# Reading a minibinder interface, one substitution at a time

The target was GX332_06485, a UPF0102 family protein from Alcaligenaceae. Its binding site combined a largely hydrophobic helical surface, an arginine-rich stretch of strand, and a loop rich in proline and arginine near the N-terminus.

Target sequence: MSPETLATQAQKKQLNKKPSRPKNRPKSYRRSSTQQLGSHYETLAAQYLQQHGLDILLRNIRSRFGEIDLIARSHHSLIFIEVRYRKNQQYGGAIYSIHPTKQQRIKRVAEQLLPHLSAYFFGGVQPFCRFDVIAIDEDGLQWIPNAFY

Starting minibinder, 74 residues: MKRLMTVEEKKAAAKAFVLSVAAEANRRRFKGFWLSVEVLKDDGTSTGHTVIVDVDKNAYEYENDDDDFQEVRQ

All structures and changes in binding described here were computed, and none was checked by experiment. Each design made one substitution in the parent, meaning the best design up to that point.

## 1. Asp67Gly

Asp67Gly, in the binder's fourth strand, was predicted to improve binding and was kept. The aspartate had no stable target contact, and glycine only grazed target Arg30. However, the binder shifted, and its Arg3 and Met5 gained backbone hydrogen bonds to target Arg73 and Asp55, respectively. Glycine's flexibility may have helped indirectly.

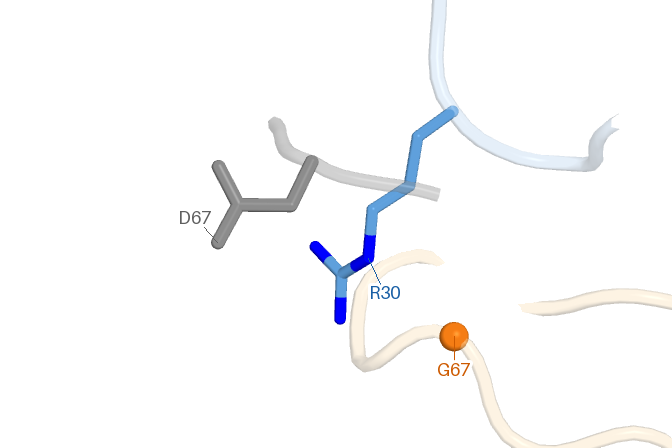
Asp67Gly near target Arg30, with the old residue in gray, the new one in orange and the target in blue. Each close-up shows one of several predicted models, with close polar atoms joined by dashes; the text goes by what most predictions agree on, which may be fewer bonds.

## 2. Glu61Tyr

Predicted affinity increased with Glu61Tyr, which joined Asp67Gly in the parent. This third-strand glutamate had only brushed target Tyr29, whereas tyrosine rested against target Pro22 in a shifted pose. Aromatic rings pair well with proline, a plausible source of the gain. New backbone hydrogen bonds also linked binder Lys2 to target Arg73, replacing the one from binder Arg3, and binder Gly67 to target Arg21.

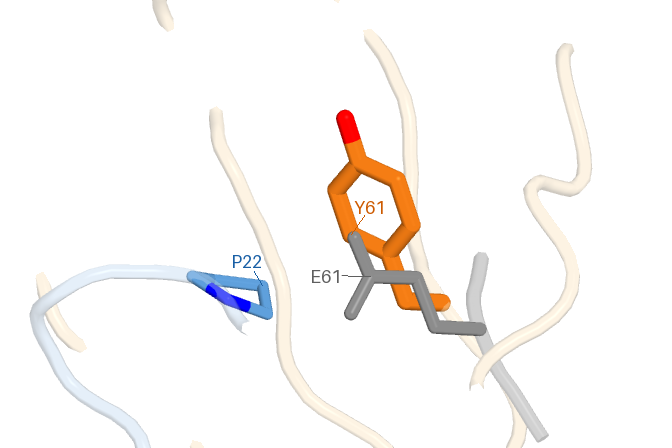
Glu61Tyr beside target Pro22.

## 3. Phe17Leu

With Phe17Leu, in the binder's helix, the modelled interface deteriorated sharply. Phenylalanine had nestled among target Leu58, Leu113, His116, Leu117, Tyr120 and Phe121. Leucine reached only His116 and Leu117, and the binder moved. Although still hydrophobic, it was probably too small to cover this patch.

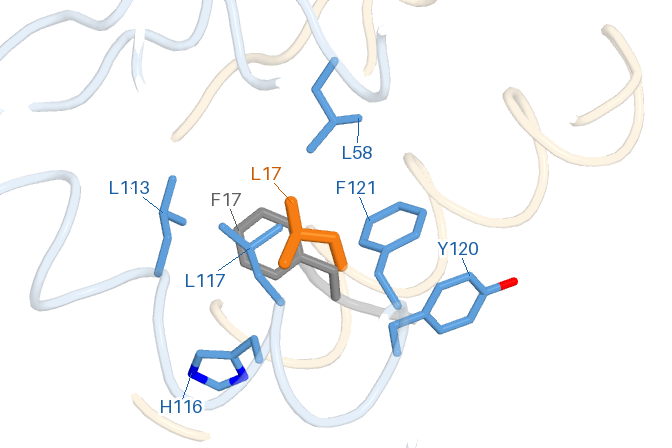
Phe17Leu among target Leu58, Leu113, His116, Leu117, Tyr120 and Phe121.

## 4. Ala16Ile

Ala16Ile, next door in the helix, was predicted to impair binding severely. Both residues lay against target Tyr120, but with isoleucine the pose changed and the binder's N-terminal loop lost contacts with target Arg73 and Asp55. The bulkier side chain may have disturbed a close fit.

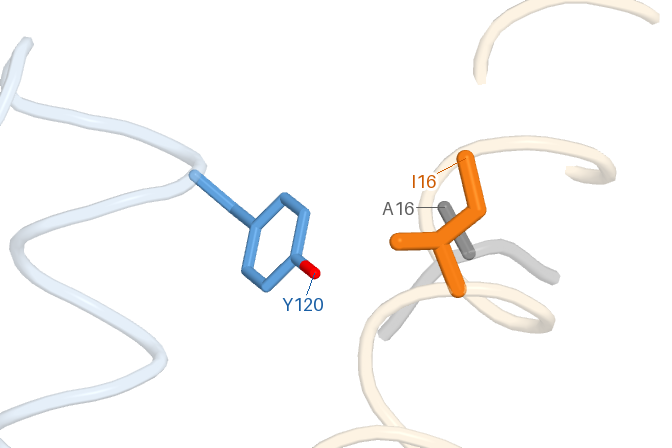
Ala16Ile next to target Tyr120.

## 5. Leu35Tyr

Leu35Tyr caused a large decrease in predicted affinity. The leucine, in the binder's first strand, had made only glancing contact with target Ile61, Arg62, Ser63 and Leu113. A large ring with a polar tip may not have fitted there, but this design could not be placed reliably on the target, so its contacts offered no explanation.

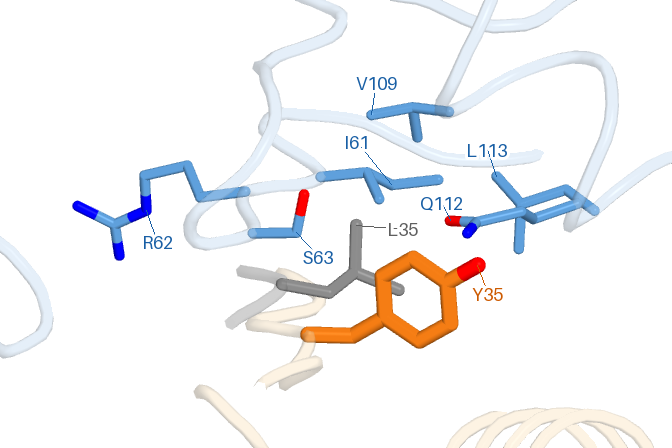
Leu35Tyr with target Ile61, Arg62, Ser63, Val109, Gln112 and Leu113.

## 6. Ala16Leu

The modelled interface deteriorated with Ala16Leu, though less than with isoleucine. Leucine preserved the contact with target Tyr120, while the binder lost contacts elsewhere with target Pro26 and Arg21. Both replacements suggested limited room at this position, with leucine perhaps better tolerated because it suits a helix more than beta-branched isoleucine does.

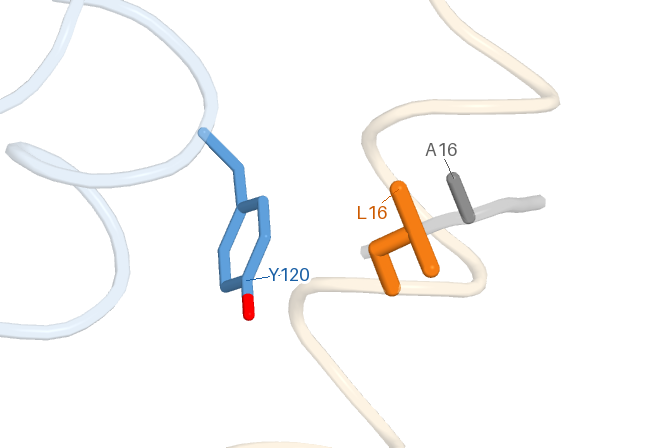
Ala16Leu alongside target Tyr120.

## 7. Lys2Gln

Lys2Gln, in the binder's N-terminal loop, was predicted to impair binding. Lysine's backbone had hydrogen-bonded to target Arg73, whereas glutamine simply leaned against that residue. Elsewhere, binder Trp34 lost its contact with target Pro26 and its backbone hydrogen bond to target Arg64, so part of the cost may have arisen there.

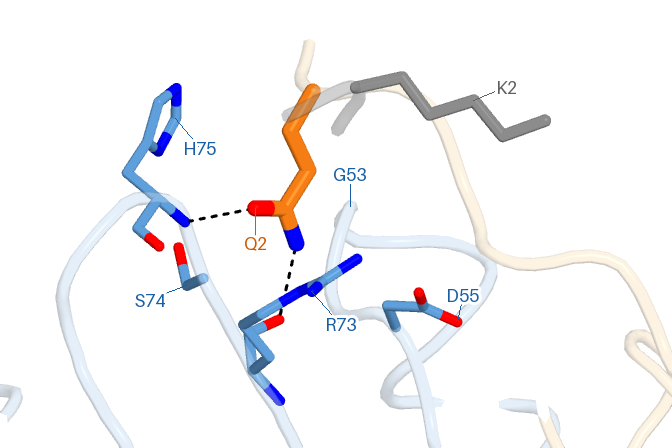
Lys2Gln near target Asp55, Arg73 and His75.

## 8. Tyr61Phe

Predicted affinity decreased with Tyr61Phe. The parent's tyrosine had sat against target Pro22, but phenylalanine only skimmed target Pro26, and the binder also lost contacts with target Arg73 and Arg21. The missing hydroxyl may have helped position the ring, although no hydrogen bond from it to the target was evident.

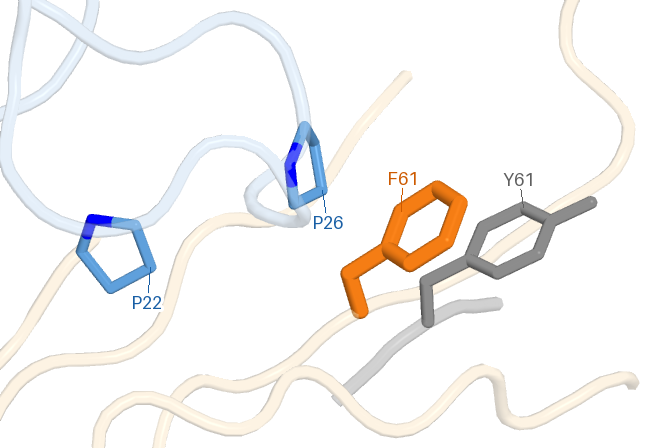
Tyr61Phe with target Pro22 and Pro26.

## 9. Glu24Gln

Glu24Gln, in the binder's helix, was predicted to impair binding greatly. The local contacts did not explain this, since both side chains touched and hydrogen-bonded to target His116. The pose shifted, however, separating binder Phe17 from target Tyr120 and removing contacts with target Arg73. The negative charge may have mattered against such a basic site.

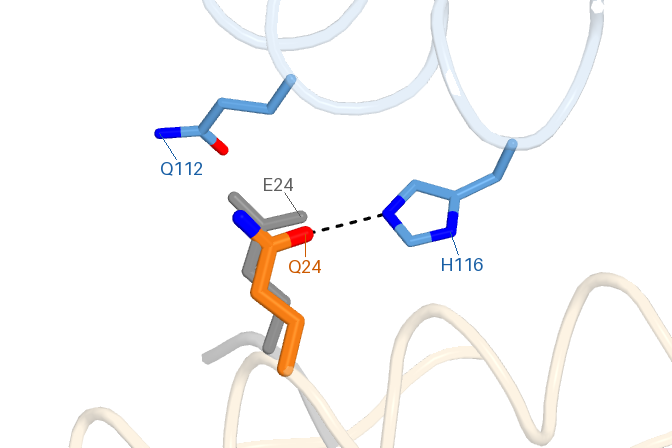
Glu24Gln near target Gln112 and His116.

## 10. Trp34Asp

With Trp34Asp, in the binder's first strand, the modelled interface deteriorated. Tryptophan had spread across target Pro26, Arg62, Ser63 and Arg64, and its backbone had paired with that of Arg64. Aspartate exchanged all this for a hydrogen bond to target Ser28. New contacts elsewhere apparently could not replace the broad indole surface.

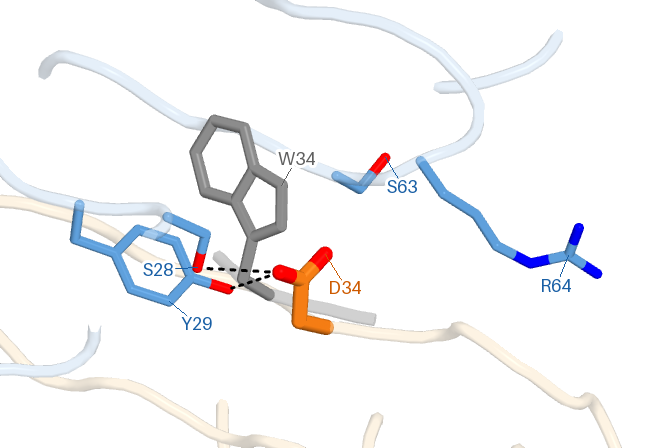
Trp34Asp with target Ser28, Tyr29, Ser63 and Arg64.

## 11. Ser36Gln

Ser36Gln, on the same strand, lowered predicted affinity. Glutamine retained serine's backbone pairing with target Arg62 and added packing against target Tyr29 and Arg62, while binder Gly67 lost its hydrogen bond to target Arg21. These changes gave no clear reason for the decline, a reminder that extra contact need not help.

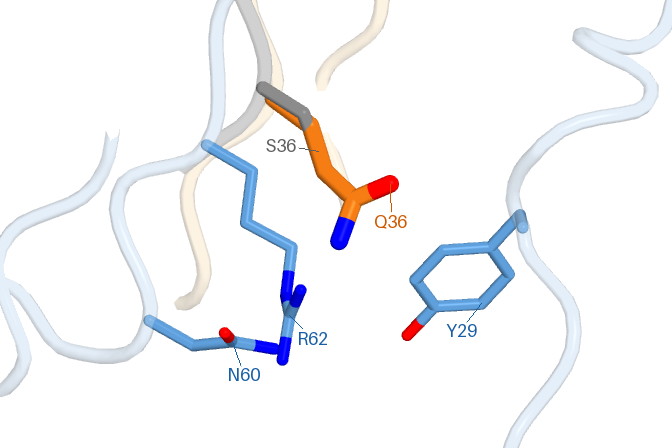
Ser36Gln near target Tyr29, Asn60 and Arg62.

## 12. Glu63Pro

Glu63Pro, in the binder's third strand, was predicted to impair binding. Glutamate had lightly touched target Arg21 and Arg25, whereas proline found no lasting partner. The binder shifted and lost other contacts with target Arg21 and Pro26. Proline removed a charge suited to those arginines and, lacking a backbone NH, may also have distorted the strand.

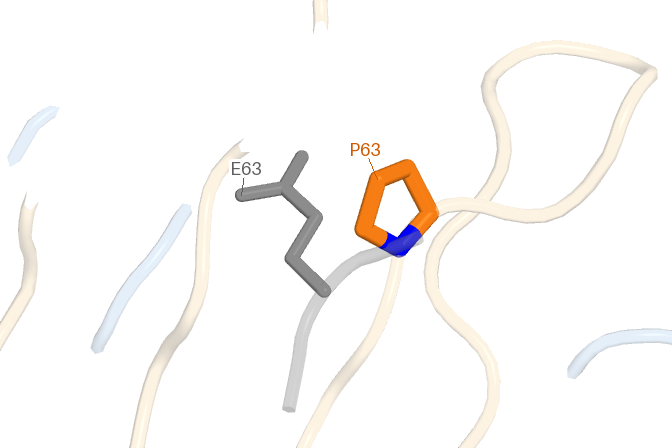
Glu63Pro, with no target residue near enough to be shown.

## 13. Phe69Val

Predicted affinity fell with Phe69Val, in the binder's fourth strand. Phenylalanine had lain against target Arg21 and Arg25, but valine made no persistent target contact, and the pose changed. An aromatic face can support a long arginine side chain, and valine probably lacked the reach.

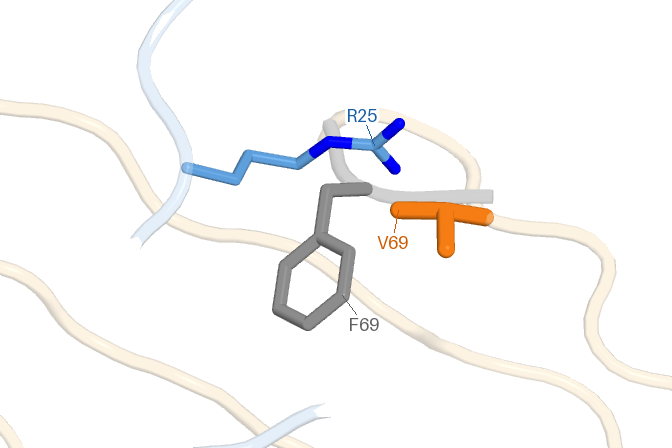
Phe69Val near target Arg25.

## 14. Val37Arg

The modelled interface deteriorated markedly with Val37Arg, in the binder's first strand. Valine had fitted against target Leu58 and Ile61, while arginine only brushed the stretch from Leu58 to Ile61. The binder moved, and its Trp34 lost backbone pairing with target Arg64. A long, charged side chain was probably a poor match for this hydrophobic spot.

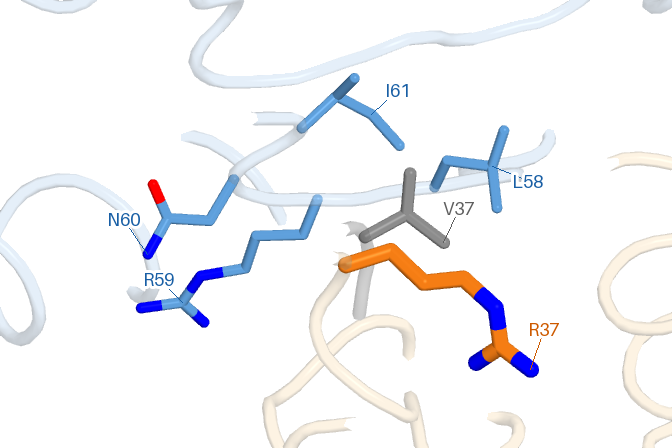
Val37Arg beside target Leu58, Arg59, Asn60 and Ile61.

## 15. Phe17Met

Phe17Met decreased predicted affinity, though less steeply than Phe17Leu. From the binder's helix, methionine still reached target Leu58, His116, Leu117 and Tyr120, but missed Leu113 and Phe121. Binder Glu38 also lost its salt bridge to target Arg59. The order of phenylalanine, methionine and leucine suggested that fuller coverage of this patch helped.

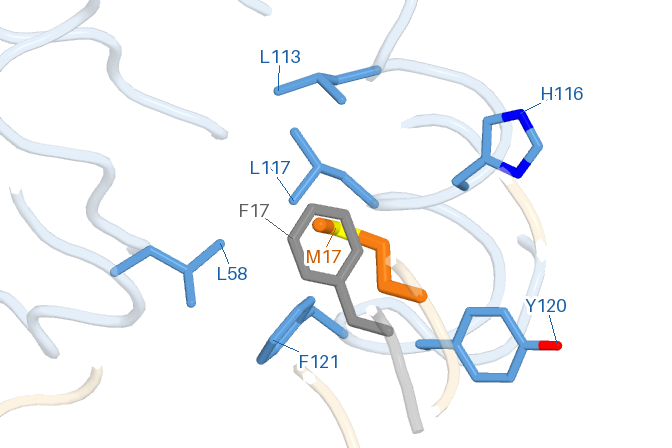
Phe17Met among target Leu58, Leu113, His116, Leu117, Tyr120 and Phe121.

## 16. Lys2Leu

Lys2Leu was predicted to improve binding and was kept. Leucine settled against target Arg73, and the backbone hydrogen bond to that arginine passed from binder position 2 to Arg3. Binder Glu71 also reached target Pro19, although binder Gly67 lost its bond to target Arg21. Glutamine had touched Arg73 too, so leucine's advantage may have come from its nonpolar surface or the replacement hydrogen bond.

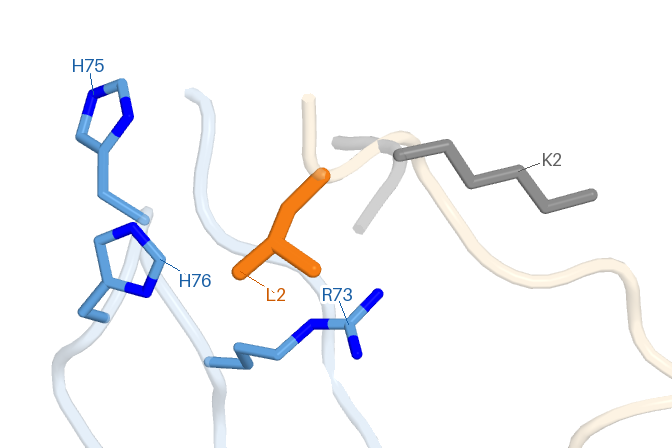
Lys2Leu near target Arg73, His75 and His76.

## The resulting design

The best design carried Lys2Leu + Glu61Tyr + Asp67Gly. Its predicted binding was far better than that of the start, and its interface was modelled with confidence.

Final sequence: MLRLMTVEEKKAAAKAFVLSVAAEANRRRFKGFWLSVEVLKDDGTSTGHTVIVDVDKNAYYYENDDGDFQEVRQ

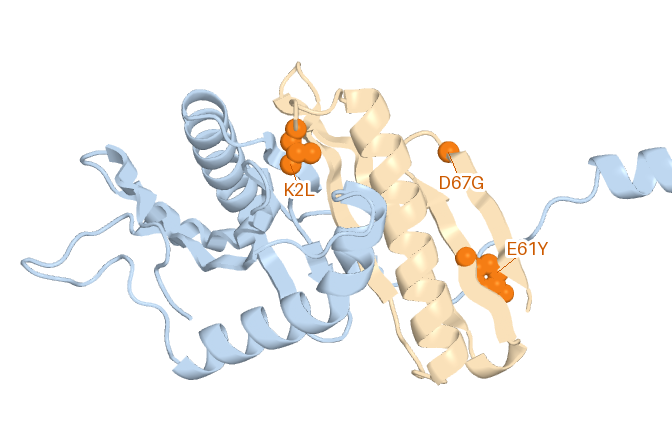
The whole final complex, with the target in pale blue, the binder in pale orange and side chains that differ from the start as orange spheres.

## What this target wants from a binder

On the binder's helix, the predictions favored a large aromatic residue at position 17, where phenylalanine spanned target Leu58 and the surface from Leu113 to Phe121. They also favored small Ala16 against target Tyr120 and negatively charged Glu24 beside target His116.

The binder's first strand paired with the target's backbone through Trp34, Ser36 and Glu38, the last also forming salt bridges with target Arg31 and Arg59. Here the preference was for a broad ring at 34, leucine at 35, a small residue at 36 and a compact hydrophobic one at 37.

Around this core, the predictions favored binder Tyr61, Glu63 and Phe69 facing the target's proline- and arginine-rich loop, flexible glycine at binder position 67, and nonpolar Leu2 against target Arg73.

The largest predicted penalties came from leucine at 17, isoleucine at 16, neutral glutamine at 24, tyrosine at 35 and arginine at 37. The predictions also argued against proline at 63 and against giving up the aromatic rings at 34 and 69.